# Nanobody variants against HicA

The target was the HicA protein from a Chloroflexota bacterium.

Target sequence: MSTLARRQKLYGKISNKRCKNVRFKDICALLEMYDWVLDRIARNSHYIYVHQDYEGIVNIPRPHDSPNVKLPYCRNALRAIQEVINDDE

Starting nanobody, numbered sequentially along the chain: QVQLQESGGGLVEAGGSLRLSCLGSGLTFGKRPAGWFRQAPGKEREFVASISGNGRYTNYADSVKGRFTISRDNAKNTVYLQMSSLKPEDTAVYYCAGVDSDYNIVWGQGTQVTVSS

Structure prediction before any mutation:
Amino acid sequence: MSTLARRQKLYGKISNKRCKNVRFKDICALLEMYDWVLDRIARNSHYIYVHQDYEGIVNIPRPHDSPNVKLPYCRNALRAIQEVINDDE
Amino acid sequence: QVQLQESGGGLVEAGGSLRLSCLGSGLTFGKRPAGWFRQAPGKEREFVASISGNGRYTNYADSVKGRFTISRDNAKNTVYLQMSSLKPEDTAVYYCAGVDSDYNIVWGQGTQVTVSS
């Protein structure tokens, strides 16, 4: 499966679930497949992603007691990915 | 598996300079952020500086801005911390930090930096 097909499939899987029960590692992998760079891990296990074509950051907190990312952060990551894709056109 | 080895620590007079090095290994080292943290006796480990995997994005604690510079050489799998204008309050064990393929933080064993007045 091509790299493009892999990221589109993962994006679709997460989007089709409407960000419910999305693993932290899956949203991080998705960001990286769309050329986002993990900039740092901030206090309280906040993983900060940046992209050269995006003004701002995407914050993905890693919950201590769950493998899943909380829904608002997953939604924000998907929106940020889409904003970069649309800008690149 | 990411493994980290710090070097370059030592004793230096206030106002002096040191360059810390962190040699990393593992498939993901050059694709992941790396950074430096420090821990003085009786205190929590605190963030000092970080650098993205591609080297384009850096961040610094306010207490070290303008005095410390983080850099990396991915061909050598090495991250550096250039420390200048050192103060006694910079005395600490300095830890290199990286991120493995499971997004866990990986720590080195630490290198002592001691700044005398």

All structures and binding effects described here were inferred by computation, and none was observed experimentally.

## 1. Arginine in place of Tyr103

With arginine in place of the binder's Tyr103, in CDR3, predicted binding was reduced. The tyrosine had rested against the target's helical residues Phe24, Lys25, Cys28 and Glu32, hydrogen-bonding to Glu32 and, through backbone bonds, to Tyr47 and Arg62. The variant could not be placed reliably on the target. Arginine might have paired with Glu32, but it probably lacked the broad nonpolar face that this site suited.

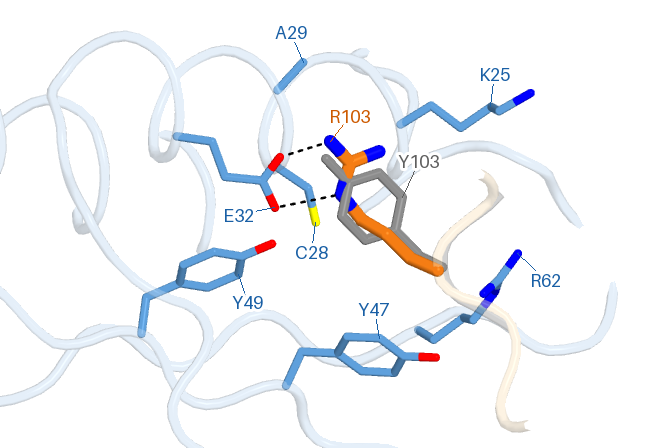
Arginine (orange) in place of Tyr103 (gray), with target residues in blue, including Lys25, Cys28, Glu32 and Tyr47. Each close-up shows one of several predicted models, with close polar atoms joined by dashes; the text counts only contacts that most of the models share.

## 2. Asparagine in place of Arg32

Asparagine in place of Arg32, in the binder's CDR1, reduced predicted binding. The arginine had formed a salt bridge with the target's Glu32, and without it the model found no dependable binding position. Asparagine, being shorter and neutral, probably supplied neither the reach nor the charge for that pairing.

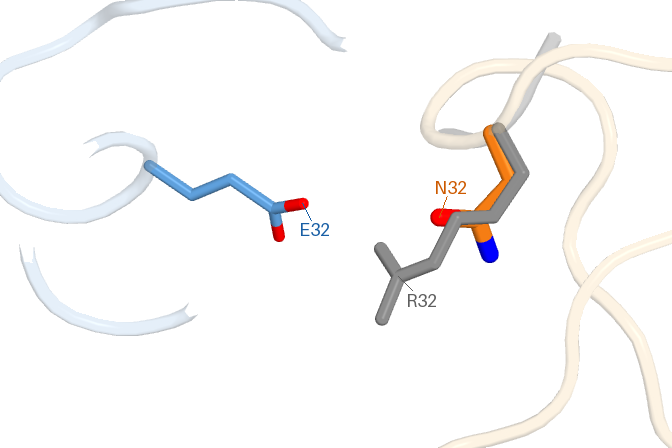
Asparagine in place of Arg32, shown with the target's Glu32.

## 3. Phenylalanine in place of Arg32 and Val99

This variant carried phenylalanine in place of both Arg32 in CDR1 and Val99 in CDR3, and its predicted binding was reduced. The arginine's salt bridge to the target's Glu32 was no longer possible, while the valine had only grazed the target's Leu38 and Ile41. The modelled complex was too uncertain to give new contacts. Losing the charge could have been enough, as variant 2 suggested, so the effect of Phe99 remained unknown.

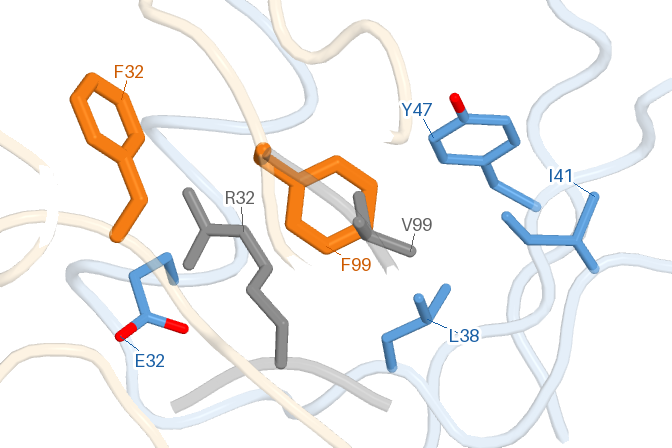
Phenylalanine in place of Arg32 and Val99, with the target's Glu32, Leu38, Ile41 and Tyr47.

## 4. Phenylalanine in place of Ile105

Predicted binding was reduced by phenylalanine in place of the binder's Ile105, in CDR3. The isoleucine had lain against Ile41 on a target strand, whereas the variant had no well-defined placement. Both side chains are hydrophobic, so the larger, flat ring may simply have been the wrong shape.

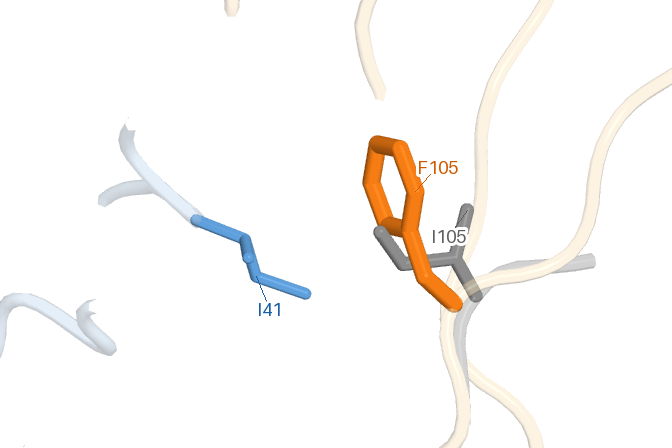
Phenylalanine in place of Ile105, beside the target's Ile41.

## 5. Tryptophan in place of Asn54

Tryptophan in place of Asn54, in the binder's CDR2, reduced predicted binding. The asparagine had made only slight contact with the target's Val37, yet the variant could not be docked with any certainty. So small a contact hardly explained the result. A bulky, nonpolar side chain may have disturbed the loop itself.

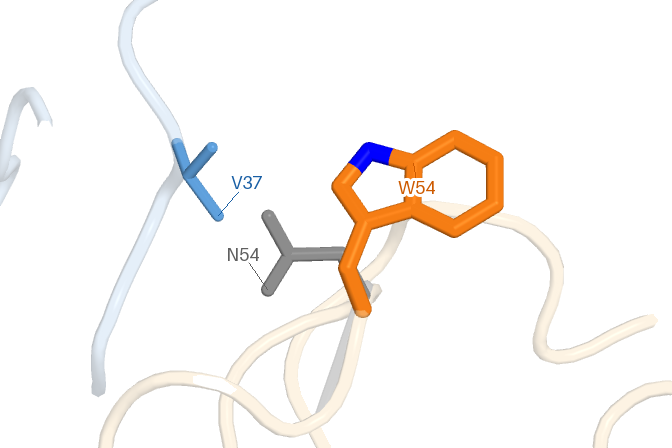
Tryptophan in place of Asn54 near the target's Val37, with the variant overlaid on the parent's pose.

## 6. Serine in place of Tyr103

With serine in place of Tyr103 in CDR3, predicted binding was reduced. No trustworthy arrangement emerged to succeed the tyrosine's contacts with the target helix from Phe24 to Glu32. Serine retained a hydroxyl, but on a much shorter side chain. Together with the arginine variant, this suggested that the site needed a ring's bulk as well as a hydrogen-bond donor.

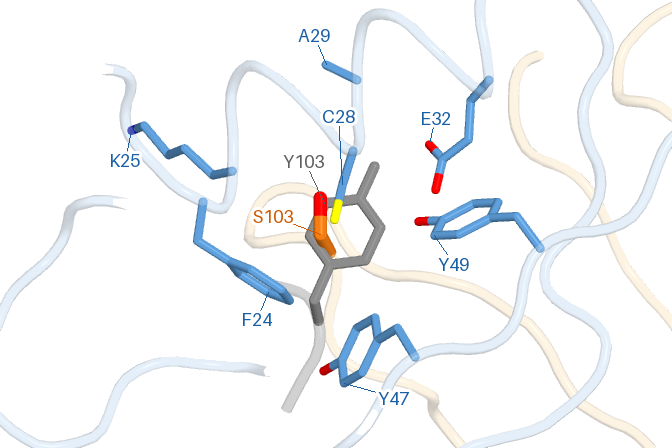
Serine in place of Tyr103, with target residues including Phe24, Lys25, Cys28 and Glu32.

## 7. Phenylalanine in place of Gly53

Phenylalanine in place of the binder's Gly53, in CDR2, left predicted binding essentially unchanged. The glycine had no consistent contact with the target, and the new ring settled against the target's Val37. There was evidently room for it, but the added hydrophobic contact brought no clear benefit, and the replacement was not kept.

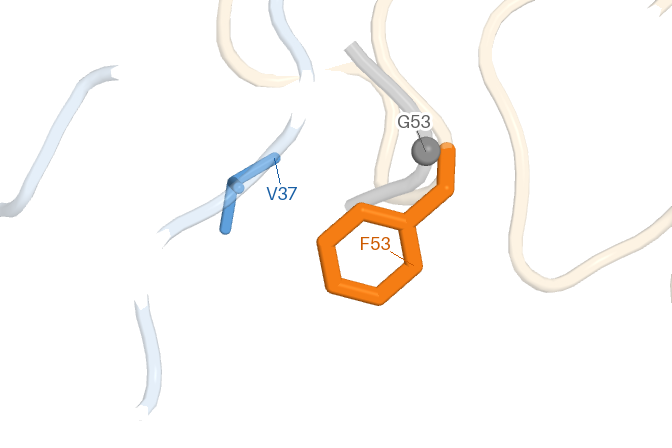
Phenylalanine in place of Gly53, next to the target's Val37.

## 8. Leucine in place of Ser52

Predicted binding was reduced when the binder carried leucine in place of Ser52, in CDR2. The serine had sat against the target's Val37, while the leucine variant's position on the target was unresolved. Although leucine should suit a valine chemically, this position, unlike its neighbour 53, may have had little space to spare.

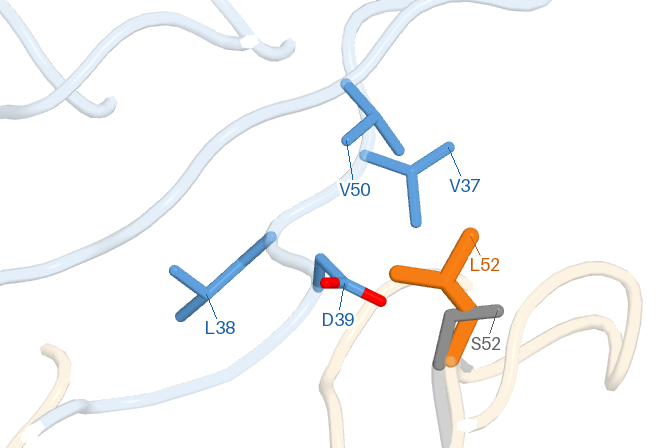
Leucine in place of Ser52, with the variant overlaid on the parent's pose and the target's Val37, Leu38, Asp39 and Val50 drawn.

## 9. Aspartate in place of Asn59 and tryptophan in place of Tyr103

Aspartate in place of Asn59 in CDR2, together with tryptophan in place of Tyr103 in CDR3, improved predicted binding. The binder's Asn59 had hydrogen-bonded to the target's Asp39, whereas Asp59 made no lasting contact. Trp103 preserved the tyrosine's interactions, extended its packing to the target's Ala29 and Tyr47, and added a hydrogen bond to Tyr49.

The larger ring, which can still donate a hydrogen bond, was a plausible source of the gain, but neither replacement was tested alone. Both entered the parent sequence.

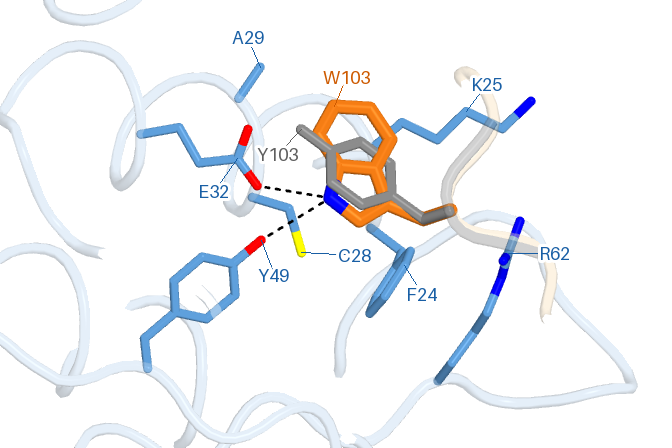
Tryptophan in place of Tyr103, with target residues including Phe24, Cys28, Ala29, Glu32 and Tyr49.

## 10. Leucine in place of Pro33

Leucine in place of the binder's Pro33, in CDR1, improved predicted binding. Proline had contacted only the target's Leu38, but leucine reached along the same strand to Asp39 and Arg40 as well. Even charged residues offer nonpolar carbons, and the longer side chain probably covered more of that surface. Leu33 was carried forward.

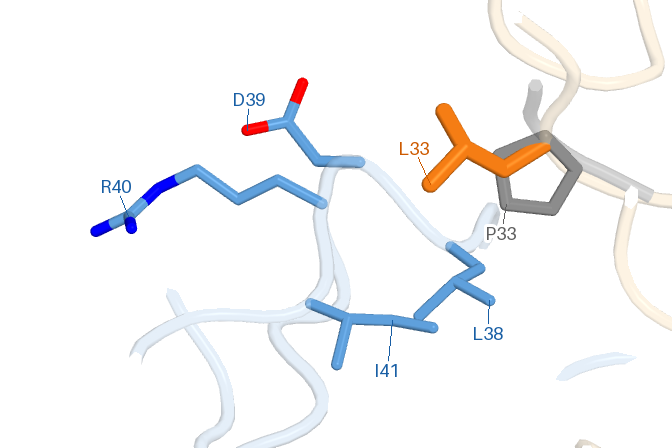
Leucine in place of Pro33, with the target strand from Leu38 to Ile41.

## 11. Asparagine in place of Leu33

With asparagine in place of Leu33 in CDR1, predicted binding was greatly reduced. The leucine had covered the target's Leu38, Asp39 and Arg40, and the variant yielded no credible complex. Because the two side chains are similar in size, the result pointed to a need for nonpolar character here, despite the charged target residues nearby.

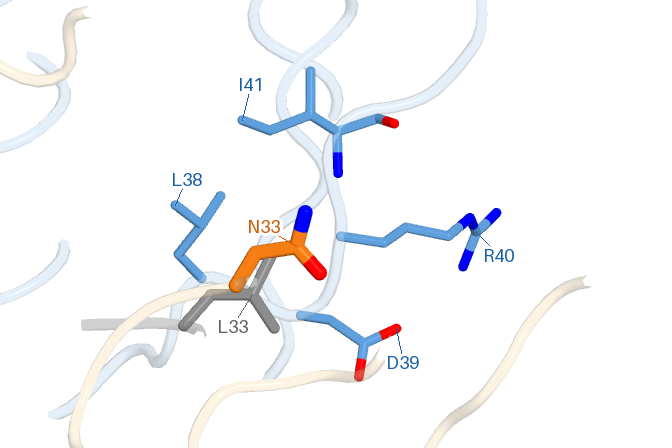
Asparagine in place of Leu33, with the target's Leu38, Asp39, Arg40 and Ile41.

## 12. Tryptophan in place of Ser50

Predicted binding was greatly improved by tryptophan in place of the binder's Ser50, in CDR2. The serine had made no persistent contact. Tryptophan lay against the target's Arg40 and Ile41 and hydrogen-bonded to the backbone of Ile41, so it probably filled unused space while satisfying a polar group on the strand. Elsewhere, the binder's Arg32 lost its packing against the target's Glu32 but retained the salt bridge. This variant became the parent sequence.

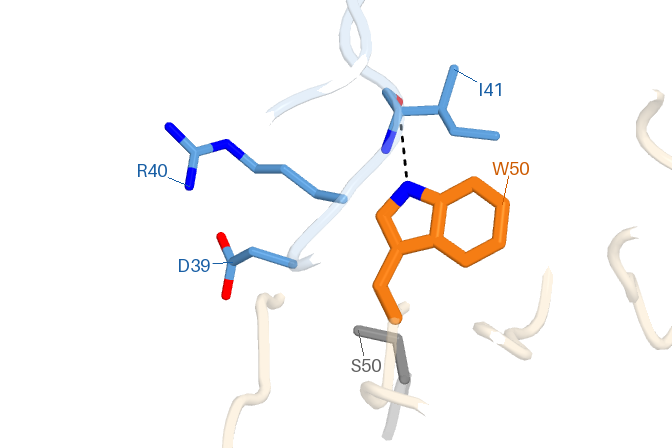
Tryptophan in place of Ser50, with the target's Asp39, Arg40 and Ile41.

## 13. Glutamate in place of Asp102

Glutamate in place of Asp102, in the binder's CDR3, left predicted binding about the same. Each acid packed against the target's Lys25, formed a salt bridge with it and made a backbone hydrogen bond to Arg62. The flexible lysine presumably accommodated either length. The parent sequence kept aspartate.

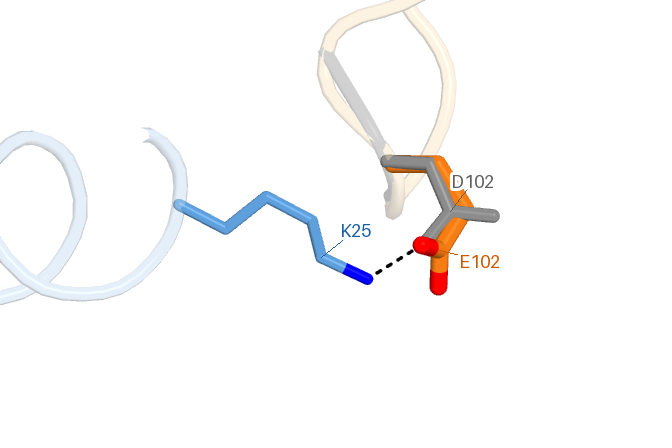
Glutamate in place of Asp102, beside the target's Lys25.

## 14. Threonine in place of Ser52

Threonine in place of Ser52 in CDR2 greatly reduced predicted binding. In this parent sequence, the serine only brushed the target's Val37 and Leu38. Threonine pressed against Val37 and Asp39, and the binder's Leu33 gained contact with Asp39, but the binder's Asn54 and Tyr57 both lost contact with Val37. The extra methyl group may have shifted the loop, consistent with the crowding suspected for leucine.

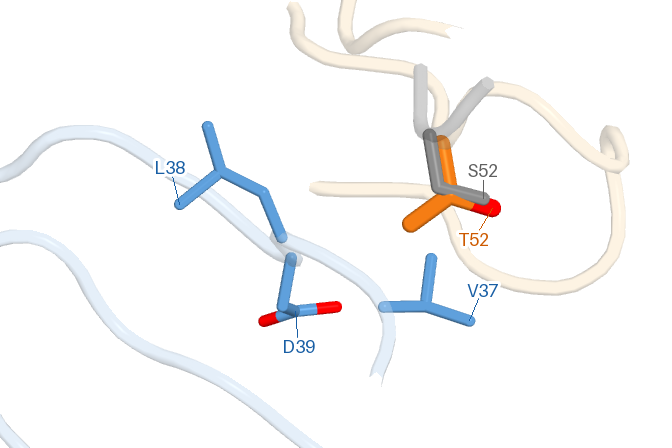
Threonine in place of Ser52, with the target's Val37, Leu38 and Asp39.

## 15. Threonine in place of Arg56

Predicted binding was effectively unchanged with threonine in place of the binder's Arg56, in CDR2. The arginine had just skimmed Gln52 in a target loop, and threonine made no stable contact. The binder's Asn54 also drew away from the target's Val37. Neither contact appeared to matter much, and the replacement was not adopted.

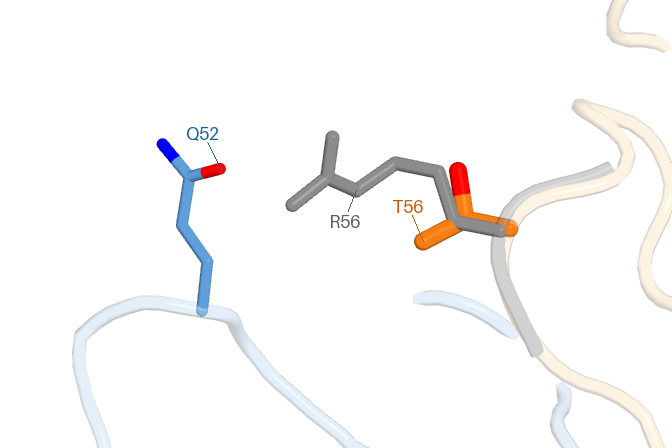
Threonine in place of Arg56, near the target's Gln52.

## 16. Tyrosine in place of Leu33 and lysine in place of Ser52

The variant with tyrosine in place of Leu33 in CDR1 and lysine in place of Ser52 in CDR2 had greatly reduced predicted binding. In the parent sequence, Leu33 nestled against the target's Leu38, Arg40 and Ile41, while Ser52 lightly touched Val37 and Leu38. The variant could not be positioned reliably. Lysine may have crowded position 52, and tyrosine may have been too bulky for position 33, but their effects could not be separated.

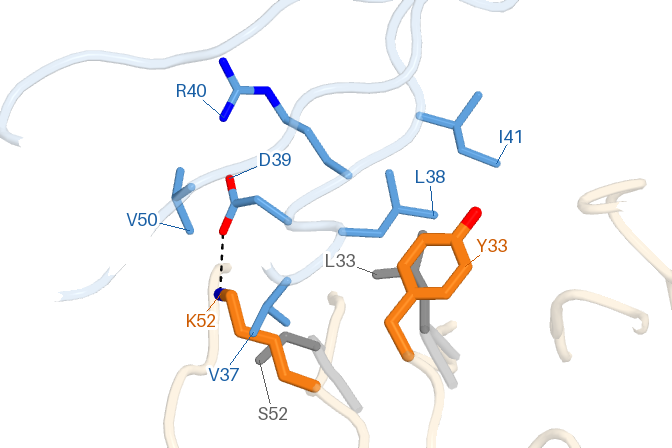
Tyrosine in place of Leu33 and lysine in place of Ser52, with the target's Val37 to Ile41 and Val50.

## 17. Leucine in place of Asn54

Leucine in place of the binder's Asn54, in CDR2, greatly reduced predicted binding. The asparagine had rested against the target's Val37, and leucine made no regular contact. That loss alone did not explain the result, since variant 15 had shed the same contact harmlessly. As with tryptophan, a nonpolar side chain may have upset a loop shape that asparagine supported.

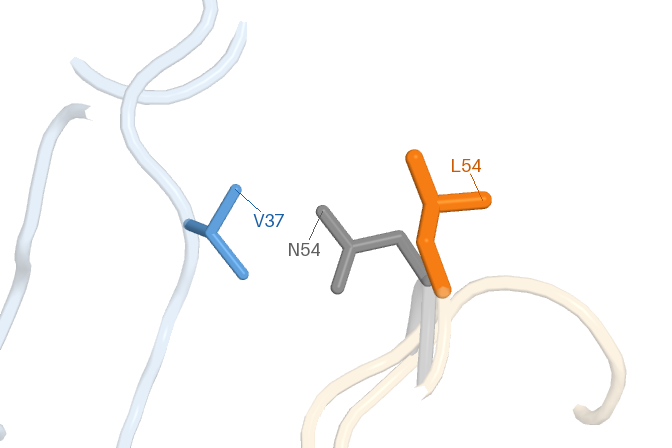
Leucine in place of Asn54, with the target's Val37.

## The resulting design

Variant 12 was the best overall, with a confidently modelled interface and greatly improved predicted binding relative to the start. It carried leucine in place of Pro33, tryptophan in place of Ser50, aspartate in place of Asn59 and tryptophan in place of Tyr103.

Final sequence: QVQLQESGGGLVEAGGSLRLSCLGSGLTFGKRLAGWFRQAPGKEREFVAWISGNGRYTDYADSVKGRFTISRDNAKNTVYLQMSSLKPEDTAVYYCAGVDSDWNIVWGQGTQVTVSS

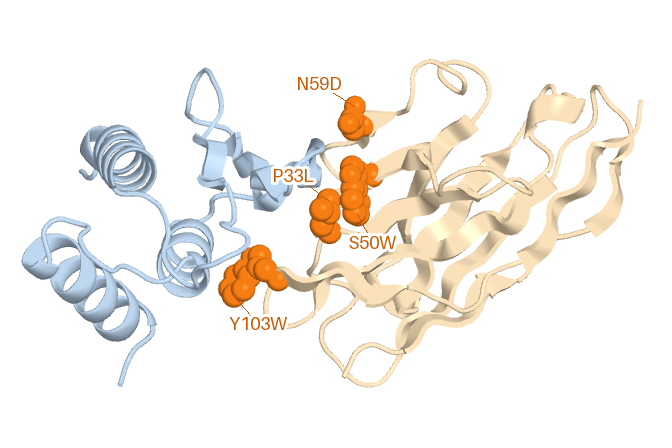
The final complex, with the target in pale blue, the binder in pale orange and the side chains that differ from the start as orange spheres.

## What the predictions favored against HicA

On the target's helix from Phe24 to Glu32, the predictions favored a large aromatic hydrogen-bond donor at binder position 103. They also favored keeping the binder's Arg32 opposite the target's Glu32. Either acid served at position 102, opposite Lys25, and the binder's Asp102, Trp103 and Asn104 all hydrogen-bonded to the target's Arg62.

Along the target's strand from Val37 to Ile41, the preference was for well-fitted nonpolar side chains: the binder's Leu33, Ile105 and Trp50, the last also bonding to the strand's backbone. Near Val37, where the binder's Tyr57 made contact, the predictions favored leaving the small Ser52 and polar Asn54 alone. Changes at positions 53 and 56 offered no gain.

The replacements to avoid, on these predictions, were arginine or serine at binder position 103, a neutral residue at 32, asparagine at 33, phenylalanine at 105, side chains larger than serine at 52, and leucine or tryptophan at 54.